User: I have a 78-residue minibinder against 7,8-dihydroneopterin aldolase from Pseudomonadota. How does it sit?

Target: MTLKNVLKLNSLRSETDLINKKSGYDLIFLNDFTLQANVGVYKHEKEKSQPIKINVVAKVRNPKKINDNNLQSVVCYNQISKKIKKIIKSGHTILLEKLAEKIFQECFKNKRIETMKIRLEKPEAIEGAAGAGIEVERSRIEK

Starting binder: EVVFDRDKSFFVEPLEDGGLIRIEIEEEAEETDDDGEDLVTISRLFVDLSEAQARAFLASLSEDPEEIRAELRSLVSS

A model of the two together, with the target as the first chain:
């Protein structure tokens, strides 16, 4: 437990861009992807959808062989967004943590994803506030 | 299966957007997926509140980390 080791988020955009330019990895972004979802513990949340704002950053190992005619070898944000839509369509989720876990489980079937950070926000959850949510980052440990 | 190697952190910080305060709990855990690969997960449960709301929330907190987490989760779930 260390408060001093809080991530320096105000400069991470620049560092993320630098990491994205390093050899061997691409960064894939899904920014402000908003879907209607049934999320929450209350009965009205089970019966009525609410907007959920989704931000994803994925660090993906480049395929060993990429050519101009084989885009199937490239992980893209459309693949990620389709998986998220499918999970949300499949039913109600009580907690945002559980929704995030479902997304990670489905996406990490693709072994080229080395790291994924997901931010899930309920922008309408608290009157007068910018929102509430969870941010989960999961990384494979180097062998 | 899930293996937790815990390191919990509690943060209160102003956001760059004026007037908002982020209250956050961060946890780190190690997990093993179905293929036997080891994973590290960092989870952050957060709310972004007005200054007045943040003061009220913090004034009501117990010192018990699990109660703090439960109260924060209640805000996120509402």
């Amino acid at each position: 437990m260390t408060l001093k080791n809080v991530l320096k988020l105000n400069s991470l955009r620049s560092e993320t861009d630098l990491i994205n330019k390093k050899s061997g990895y691409d960064l894939i972004f899904l920014n402000d992807f908003t879907l209607q979802a049934n999320v929450g513990v209350y009965k009205h949340e089970k019966e009525k959808s609410q907007p959920i704002k989704i931000n994803v950053v994925a660090k993906v190992r480049n395929p060993k062989k990429i050519n101009d005619n084989n885009l199937q070898s490239v992980v893209c944000y459309n693949q990620i967004s389709k998986k998220i839509k499918k999970i949300i369509k499949s039913g109600h989720t009580i907690l945002l943590e559980k929704l995030a876990e479902k997304i990670f489980q489905e996406c990490f079937k693709n072994k080229r994803i080395e790291t994924m950070k997901i931010r899930l926000e309920k922008p309408e959850a608290i009157e007068g506030a910018a929102g509430a949510g969870i941010e989960v980052e999961r990384s494979r440990i180097e062998k | 299966e899930v293996v937790f190697d815990r390191d919990k952190s509690f943060f209160v910080e102003p956001l760059e957007d004026g007037g908002l305060i982020r209250i956050e709990i961060e946890e780190e855990a190690e997990e093993t997926d179905d293929d036997g690969e080891d994973l590290v997960t960092i989870s952050r449960l957060f709310v972004d509140l007005s200054e007045a709301q943040a003061r009220a929330f913090l004034a009501s907190l117990s010192e018990d980390p699990e109660e703090i987490r439960a109260e924060l989760r209640s805000l996120v779930s509402s």

Expert: All structures and outcomes here are computed, not measured in an assay. The binder's third strand pairs, backbone to backbone, with the target from Ala130 to Ile141. The binder's Asp33, Asp35 and Glu37 form salt bridges with target Lys111, while its second helix reaches target Glu97 and Lys122. This design is the initial baseline, and every mutation is in the binder.

User: What happens with glutamate 1 to serine, glutamate 37 to aspartate, leucine 39 to phenylalanine and threonine 41 to serine?

Expert: Predicted binding is improved, and this variant becomes the baseline. Phe39 keeps leucine's contacts with target Phe108, Arg138 and Arg140 and adds Ser139, so the ring may fill that patch better. Asp37 and Ser41 preserve their predecessors' polar contacts, and position 1 makes no lasting contact. No single mutation can take the credit.

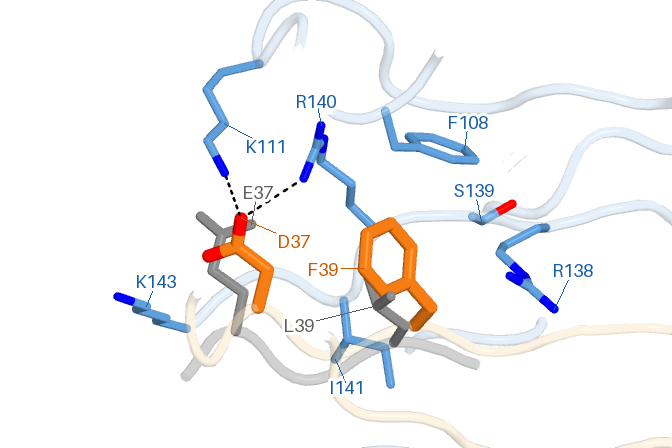
Leucine 39 to phenylalanine and glutamate 37 to aspartate near target Phe108, Lys111 and Arg140, with old side chains gray, new ones orange and target residues blue. In every panel, a dashed line is a polar contact in that particular model; the text counts only contacts that most of the models share.

User: And leucine 20 to lysine with glutamate 28 to alanine?

Expert: The variant scores about the same, so the baseline stays. Where leucine had no persistent contact, Lys20 touches target Ala130 and hydrogen-bonds to the Gly128 backbone, perhaps too exposed a bond to matter. Position 28 stays off the target.

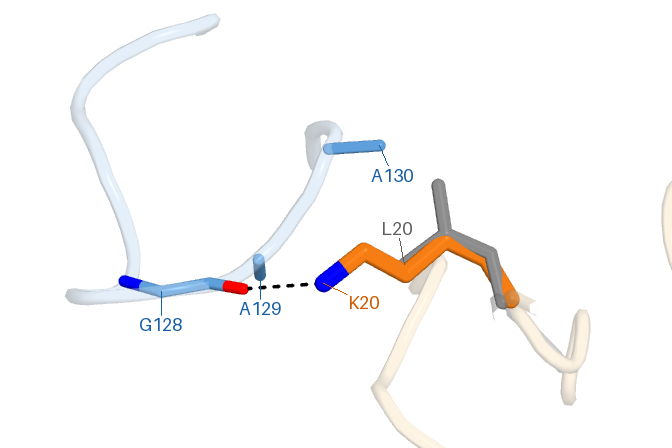
Leucine 20 to lysine by target Gly128 and Ala130, with the old binder laid onto the new pose.

User: How about glutamate 26 to arginine, isoleucine 42 to threonine and arginine 73 to alanine?

Expert: Predicted binding is unchanged, and none is kept. Thr42 retains the backbone bond to target Glu137, which needs no particular side chain. Ala73 gives up the salt bridge to target Glu97, suggesting it is dispensable. Neither residue at 26 engages the target here.

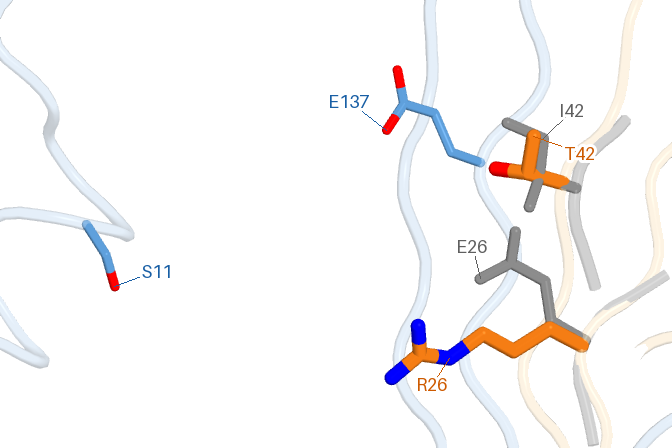
Isoleucine 42 to threonine and glutamate 26 to arginine, with target Ser11 and Glu137.

User: What about valine 40 to arginine, phenylalanine 46 to tryptophan, glutamate 66 to proline and glutamate 71 to aspartate?

Expert: The modelled interaction holds level, and so does the baseline. Trp46 covers phenylalanine's patch, including target Arg119 and Glu121, and extends to Glu135 without evident benefit. Arg40 makes valine's contacts with target Ser139 and Ile141, while positions 66 and 71 remain outside the interface.

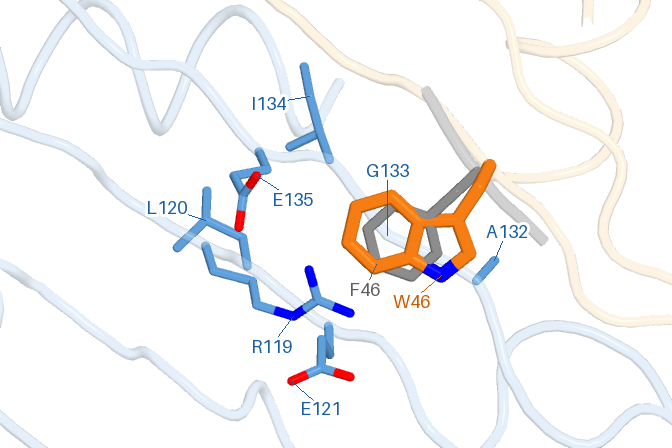
Phenylalanine 46 to tryptophan beside target Arg119, Glu121 and Glu135.

User: Suppose we change arginine 73 to phenylalanine and valine 76 to isoleucine?

Expert: By the model, this variant is about as likely to bind, and it is set aside. Phe73 only grazes target Glu97, so losing that salt bridge again appears tolerable. Ile76 rests against target Ala132 and Gly133 just as valine does.

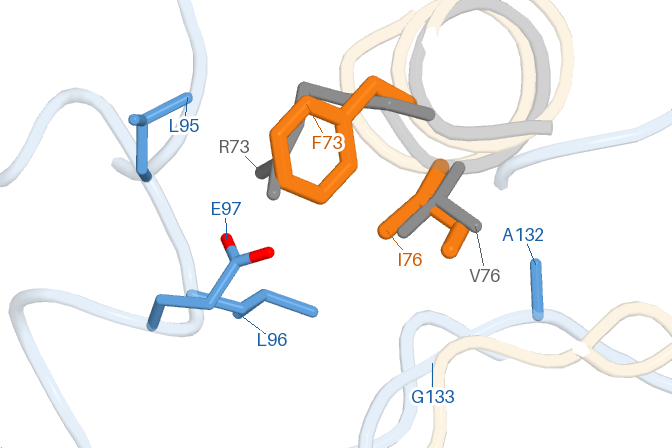
Arginine 73 to phenylalanine and valine 76 to isoleucine, with target Glu97, Ala132 and Gly133.

User: And glutamate 28 to glutamine, glutamate 30 to aspartate and leucine 75 to valine?

Expert: There is no real change in predicted binding, so the baseline stands. Val75 sits against target Ile126 more consistently than leucine, Asp30 now brushes target Ile141, and Gln28 stays clear. These additions seem too small to register.

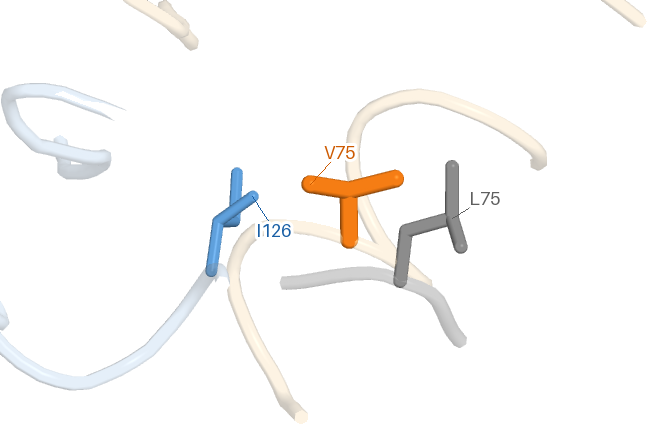
Leucine 75 to valine beside target Ile126.

User: What do aspartate 35 to tyrosine and aspartate 38 to tryptophan do?

Expert: They leave the modelled interaction about as strong, and neither is carried forward. Tyr35 loses the salt bridge to target Lys111. Trp38 keeps its hold on target Ile141 and reaches Lys143, which also pairs with binder Glu30. The loss and gains may cancel, or each may matter little.

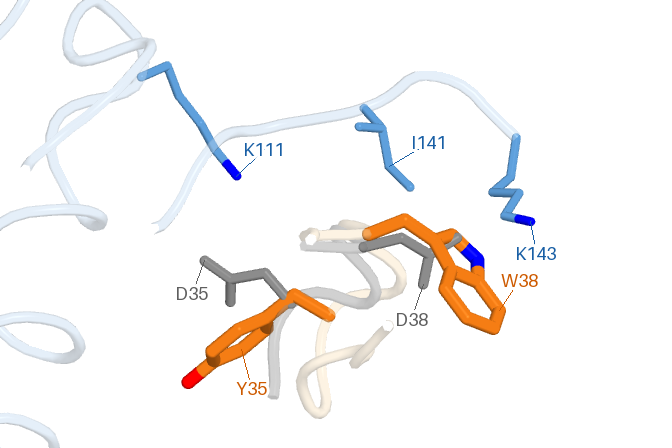
Aspartate 35 to tyrosine and aspartate 38 to tryptophan, with target Lys111, Ile141 and Lys143.

User: How do glutamate 28 to serine, glutamate 31 to arginine and leucine 45 to arginine fare?

Expert: This variant is inferior by the score and is dropped. Arg45 turns a marginal contact into a salt bridge with target Glu97. Arg31 pairs with target Glu101 but now faces the like charge of Arg138, glutamate's former partner. Ser28 makes no contact. Binder Phe39 loses target Phe108, Ser139 and Arg140, which may outweigh the new bridges.

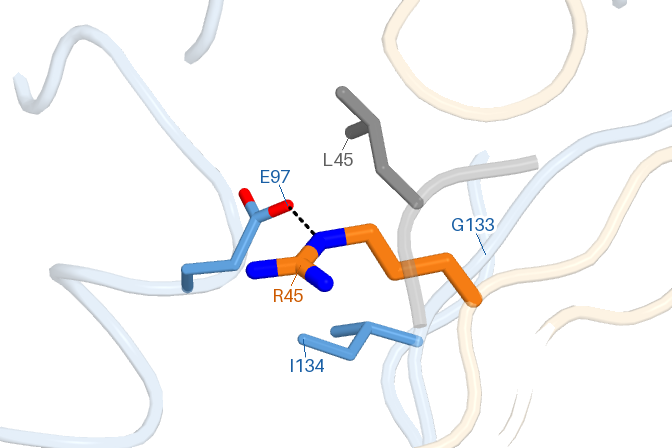
Leucine 45 to arginine near target Glu97, Gly133 and Ile134.

User: What about phenylalanine 39 to alanine, isoleucine 42 to valine, leucine 75 to isoleucine and serine 77 to aspartate?

Expert: Predicted binding is reduced, so the baseline remains. Of the ring's contacts, Ala39 retains only target Arg138. Val42 keeps its backbone bond, Ile75 settles against target Ile126, and position 77 stays peripheral. Lost packing at 39 is the likeliest cause, though it is not isolated.

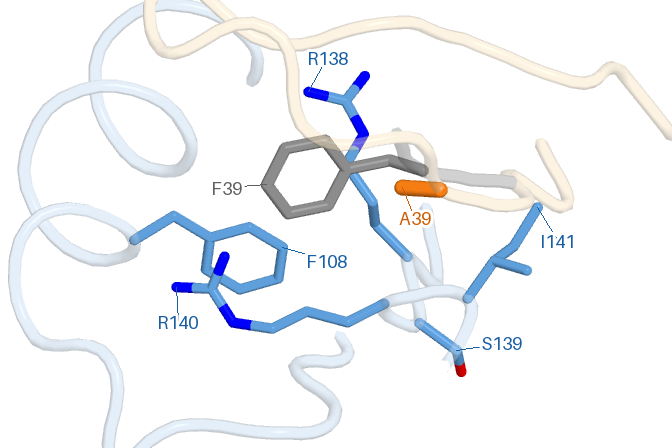
Phenylalanine 39 to alanine, with target Phe108, Arg138 and Arg140.

User: And aspartate 35 to alanine with phenylalanine 46 to serine?

Expert: The modelled interaction gets stronger, and both join the baseline. Ala35 gives up the bridge to target Lys111. Ser46 trades the ring's broad packing for a hydrogen bond to target Arg119, keeping the backbone bond to Gly133. Binder Glu24 now pairs with that arginine, and binder Arg44 lies against target Glu135. A small polar residue may suit these charged surroundings better than a ring.

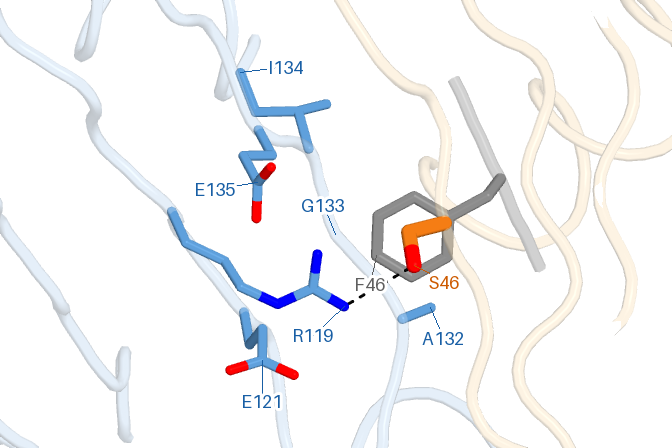
Phenylalanine 46 to serine near target Arg119, Glu121 and Gly133.

User: What happens with isoleucine 42 to threonine and serine 46 to phenylalanine?

Expert: The variant is less likely to bind, by the model, and is not kept. The ring regains its packing, but target Arg119 loses its bonds to binder positions 46 and 24, and binder Leu75 leaves target Ile126. Thr42 keeps its backbone bond and appeared in a neutral variant earlier, so the evidence points toward position 46.

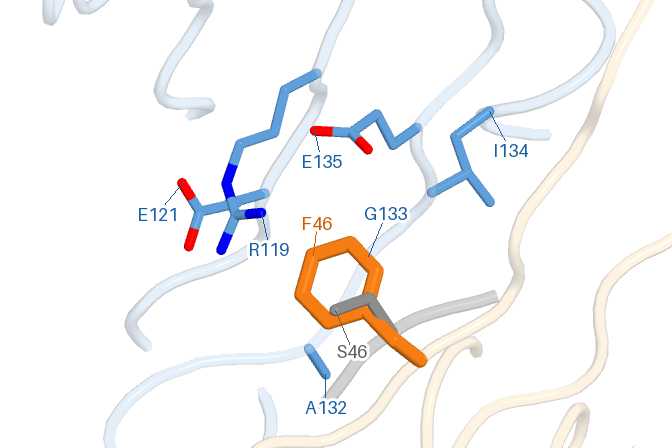
Serine 46 to phenylalanine among target Arg119, Glu121 and Glu135.

User: How about phenylalanine 10 to alanine, aspartate 48 to glutamine and leucine 49 to lysine?

Expert: Predicted binding is sharply reduced, and the baseline stays. Gln48 removes a like charge near target Glu121, but Lys49 exchanges hydrophobic contact with target Ile126 for a hydrogen bond to the Gly128 backbone. Ala10 loses light contacts with target Met1 and Asn10. The binder shifts, and its Leu75 also leaves Ile126. Disrupting that nonpolar cluster is a plausible cause.

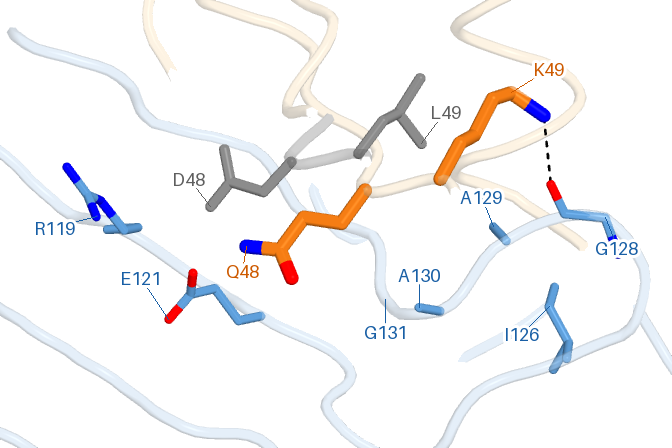
Aspartate 48 to glutamine and leucine 49 to lysine, with target Glu121, Ile126 and Gly128.

User: And glutamate 13 to aspartate, arginine 22 to asparagine, glutamate 51 to serine and leucine 61 to phenylalanine?

Expert: The modelled interaction gets much weaker, so all are discarded. The shorter Asp13 loses the salt bridge to target Arg13. Asn22 removes a like charge near target Arg119, yet binder Glu24 and Ser46 both lose that arginine. Positions 51 and 61 shed only faint contacts. The broken polar network may explain the drop, but no mutation can be singled out.

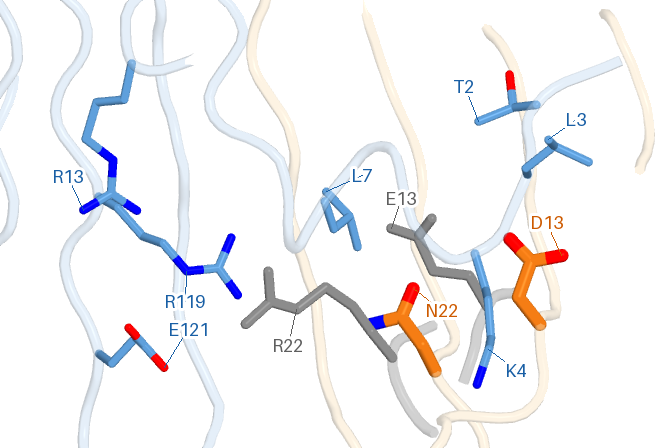
Glutamate 13 to aspartate and arginine 22 to asparagine, with target Arg13 and Arg119.

User: What about phenylalanine 10 to tyrosine, valine 12 to histidine and glutamate 26 to aspartate?

Expert: By the score this variant is inferior, leaving the baseline in place. His12 loses valine's packing against target Val6 and Leu7, and the binder shifts. Tyr10 now meets target Leu9, while Asp26 keeps the bridge to target Arg13 and adds a backbone bond to Val6. Polar histidine may fit that hydrophobic patch poorly.

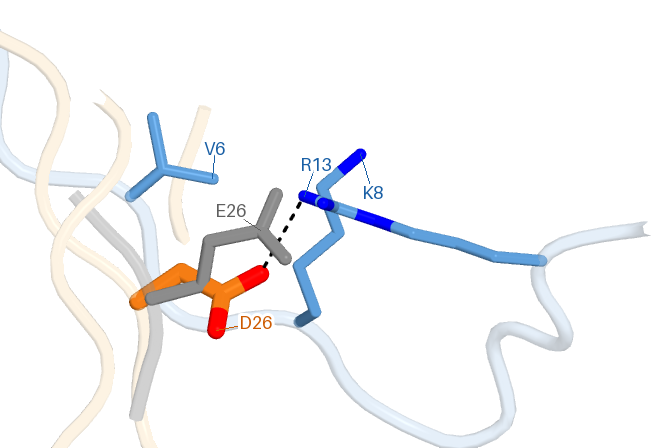
Glutamate 26 to aspartate, with target Val6, Lys8 and Arg13.

User: Suppose we take glutamate 31 to valine, alanine 56 to arginine and serine 60 to lysine?

Expert: The model finds this variant more likely to bind, and it becomes the baseline. Val31 rests against target Arg138, giving up a salt bridge but escaping the like charge of target Glu101. Since glutamate and arginine each face a repelling neighbour here, neutrality may help. Binder Asp34 also gains contact with target Gln105. Positions 56 and 60 stay off the target, though indirect effects are possible.

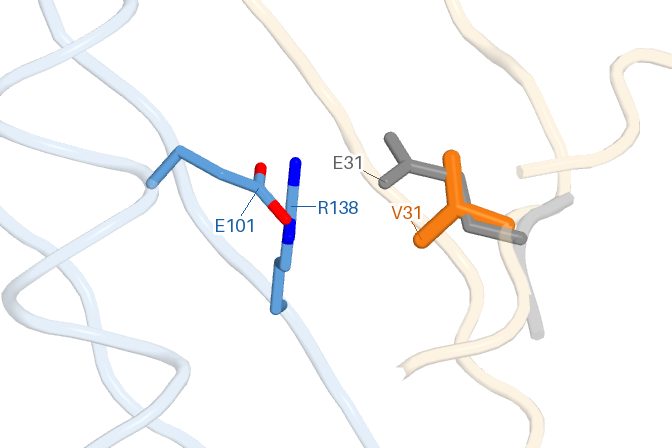
Glutamate 31 to valine near target Glu101 and Arg138.

User: And glutamate 30 to leucine, valine 40 to isoleucine, leucine 58 to valine and alanine 59 to serine?

Expert: Predicted binding is essentially unchanged, and the baseline holds. Ile40 preserves valine's contacts, while Leu30 loosens from target Ile141. Val58 gains packing on the target's N-terminus, which position 59 still only skims. Binder Glu24 loses its bridge to target Arg13, so gains and losses may balance.

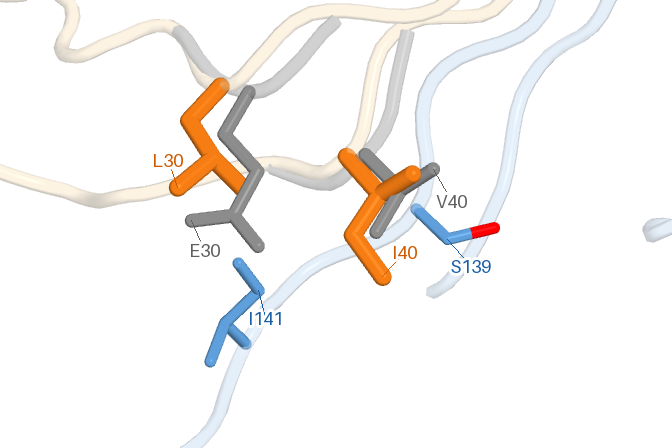
Valine 40 to isoleucine and glutamate 30 to leucine, with target Ser139 and Ile141.

User: Which design is best overall, and what does this target want?

Expert: The best carries Ser1, Val31, Ala35, Asp37, Phe39, Ser41, Ser46, Arg56 and Lys60. Its predicted binding far exceeds the starting design's, with a confidently modelled interface.

Final binder: SVVFDRDKSFFVEPLEDGGLIRIEIEEEAEVTDDAGDDFVSISRLSVDLSEAQARRFLAKLSEDPEEIRAELRSLVSS

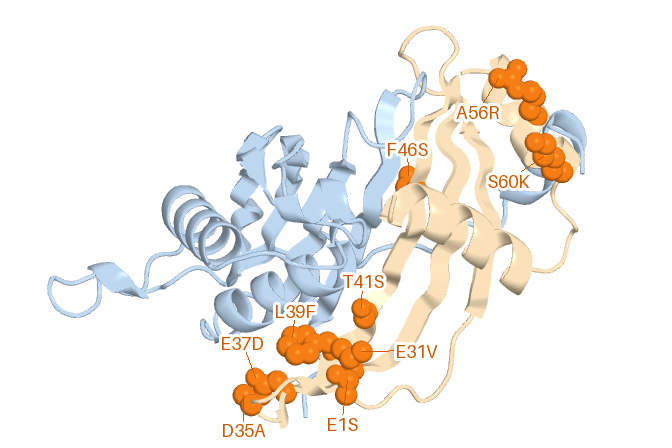
The whole final complex, target pale blue and binder pale orange, with side chains that differ from the start as orange spheres.

The predictions favor a binder strand paired along target Ala130 to Ile141, with some side-chain freedom at binder positions 38, 40 and 42. Although the mutations came in groups, they point to a large hydrophobic residue at 39 against target Phe108, a small polar one at 46 by target Arg119, and a neutral one at 31 by target Glu101 and Arg138. They also favor nonpolar residues at 12 and 49, facing target Val6 and Ile126, and glutamates at 13 and 24, reaching target Arg13 and Arg119.

The salt bridges from binder positions 35 and 73 appear optional. The predictions argue against a ring at 46, alanine at 39, polar replacements at 12 or 49, and new charge pairs that come at the cost of established packing.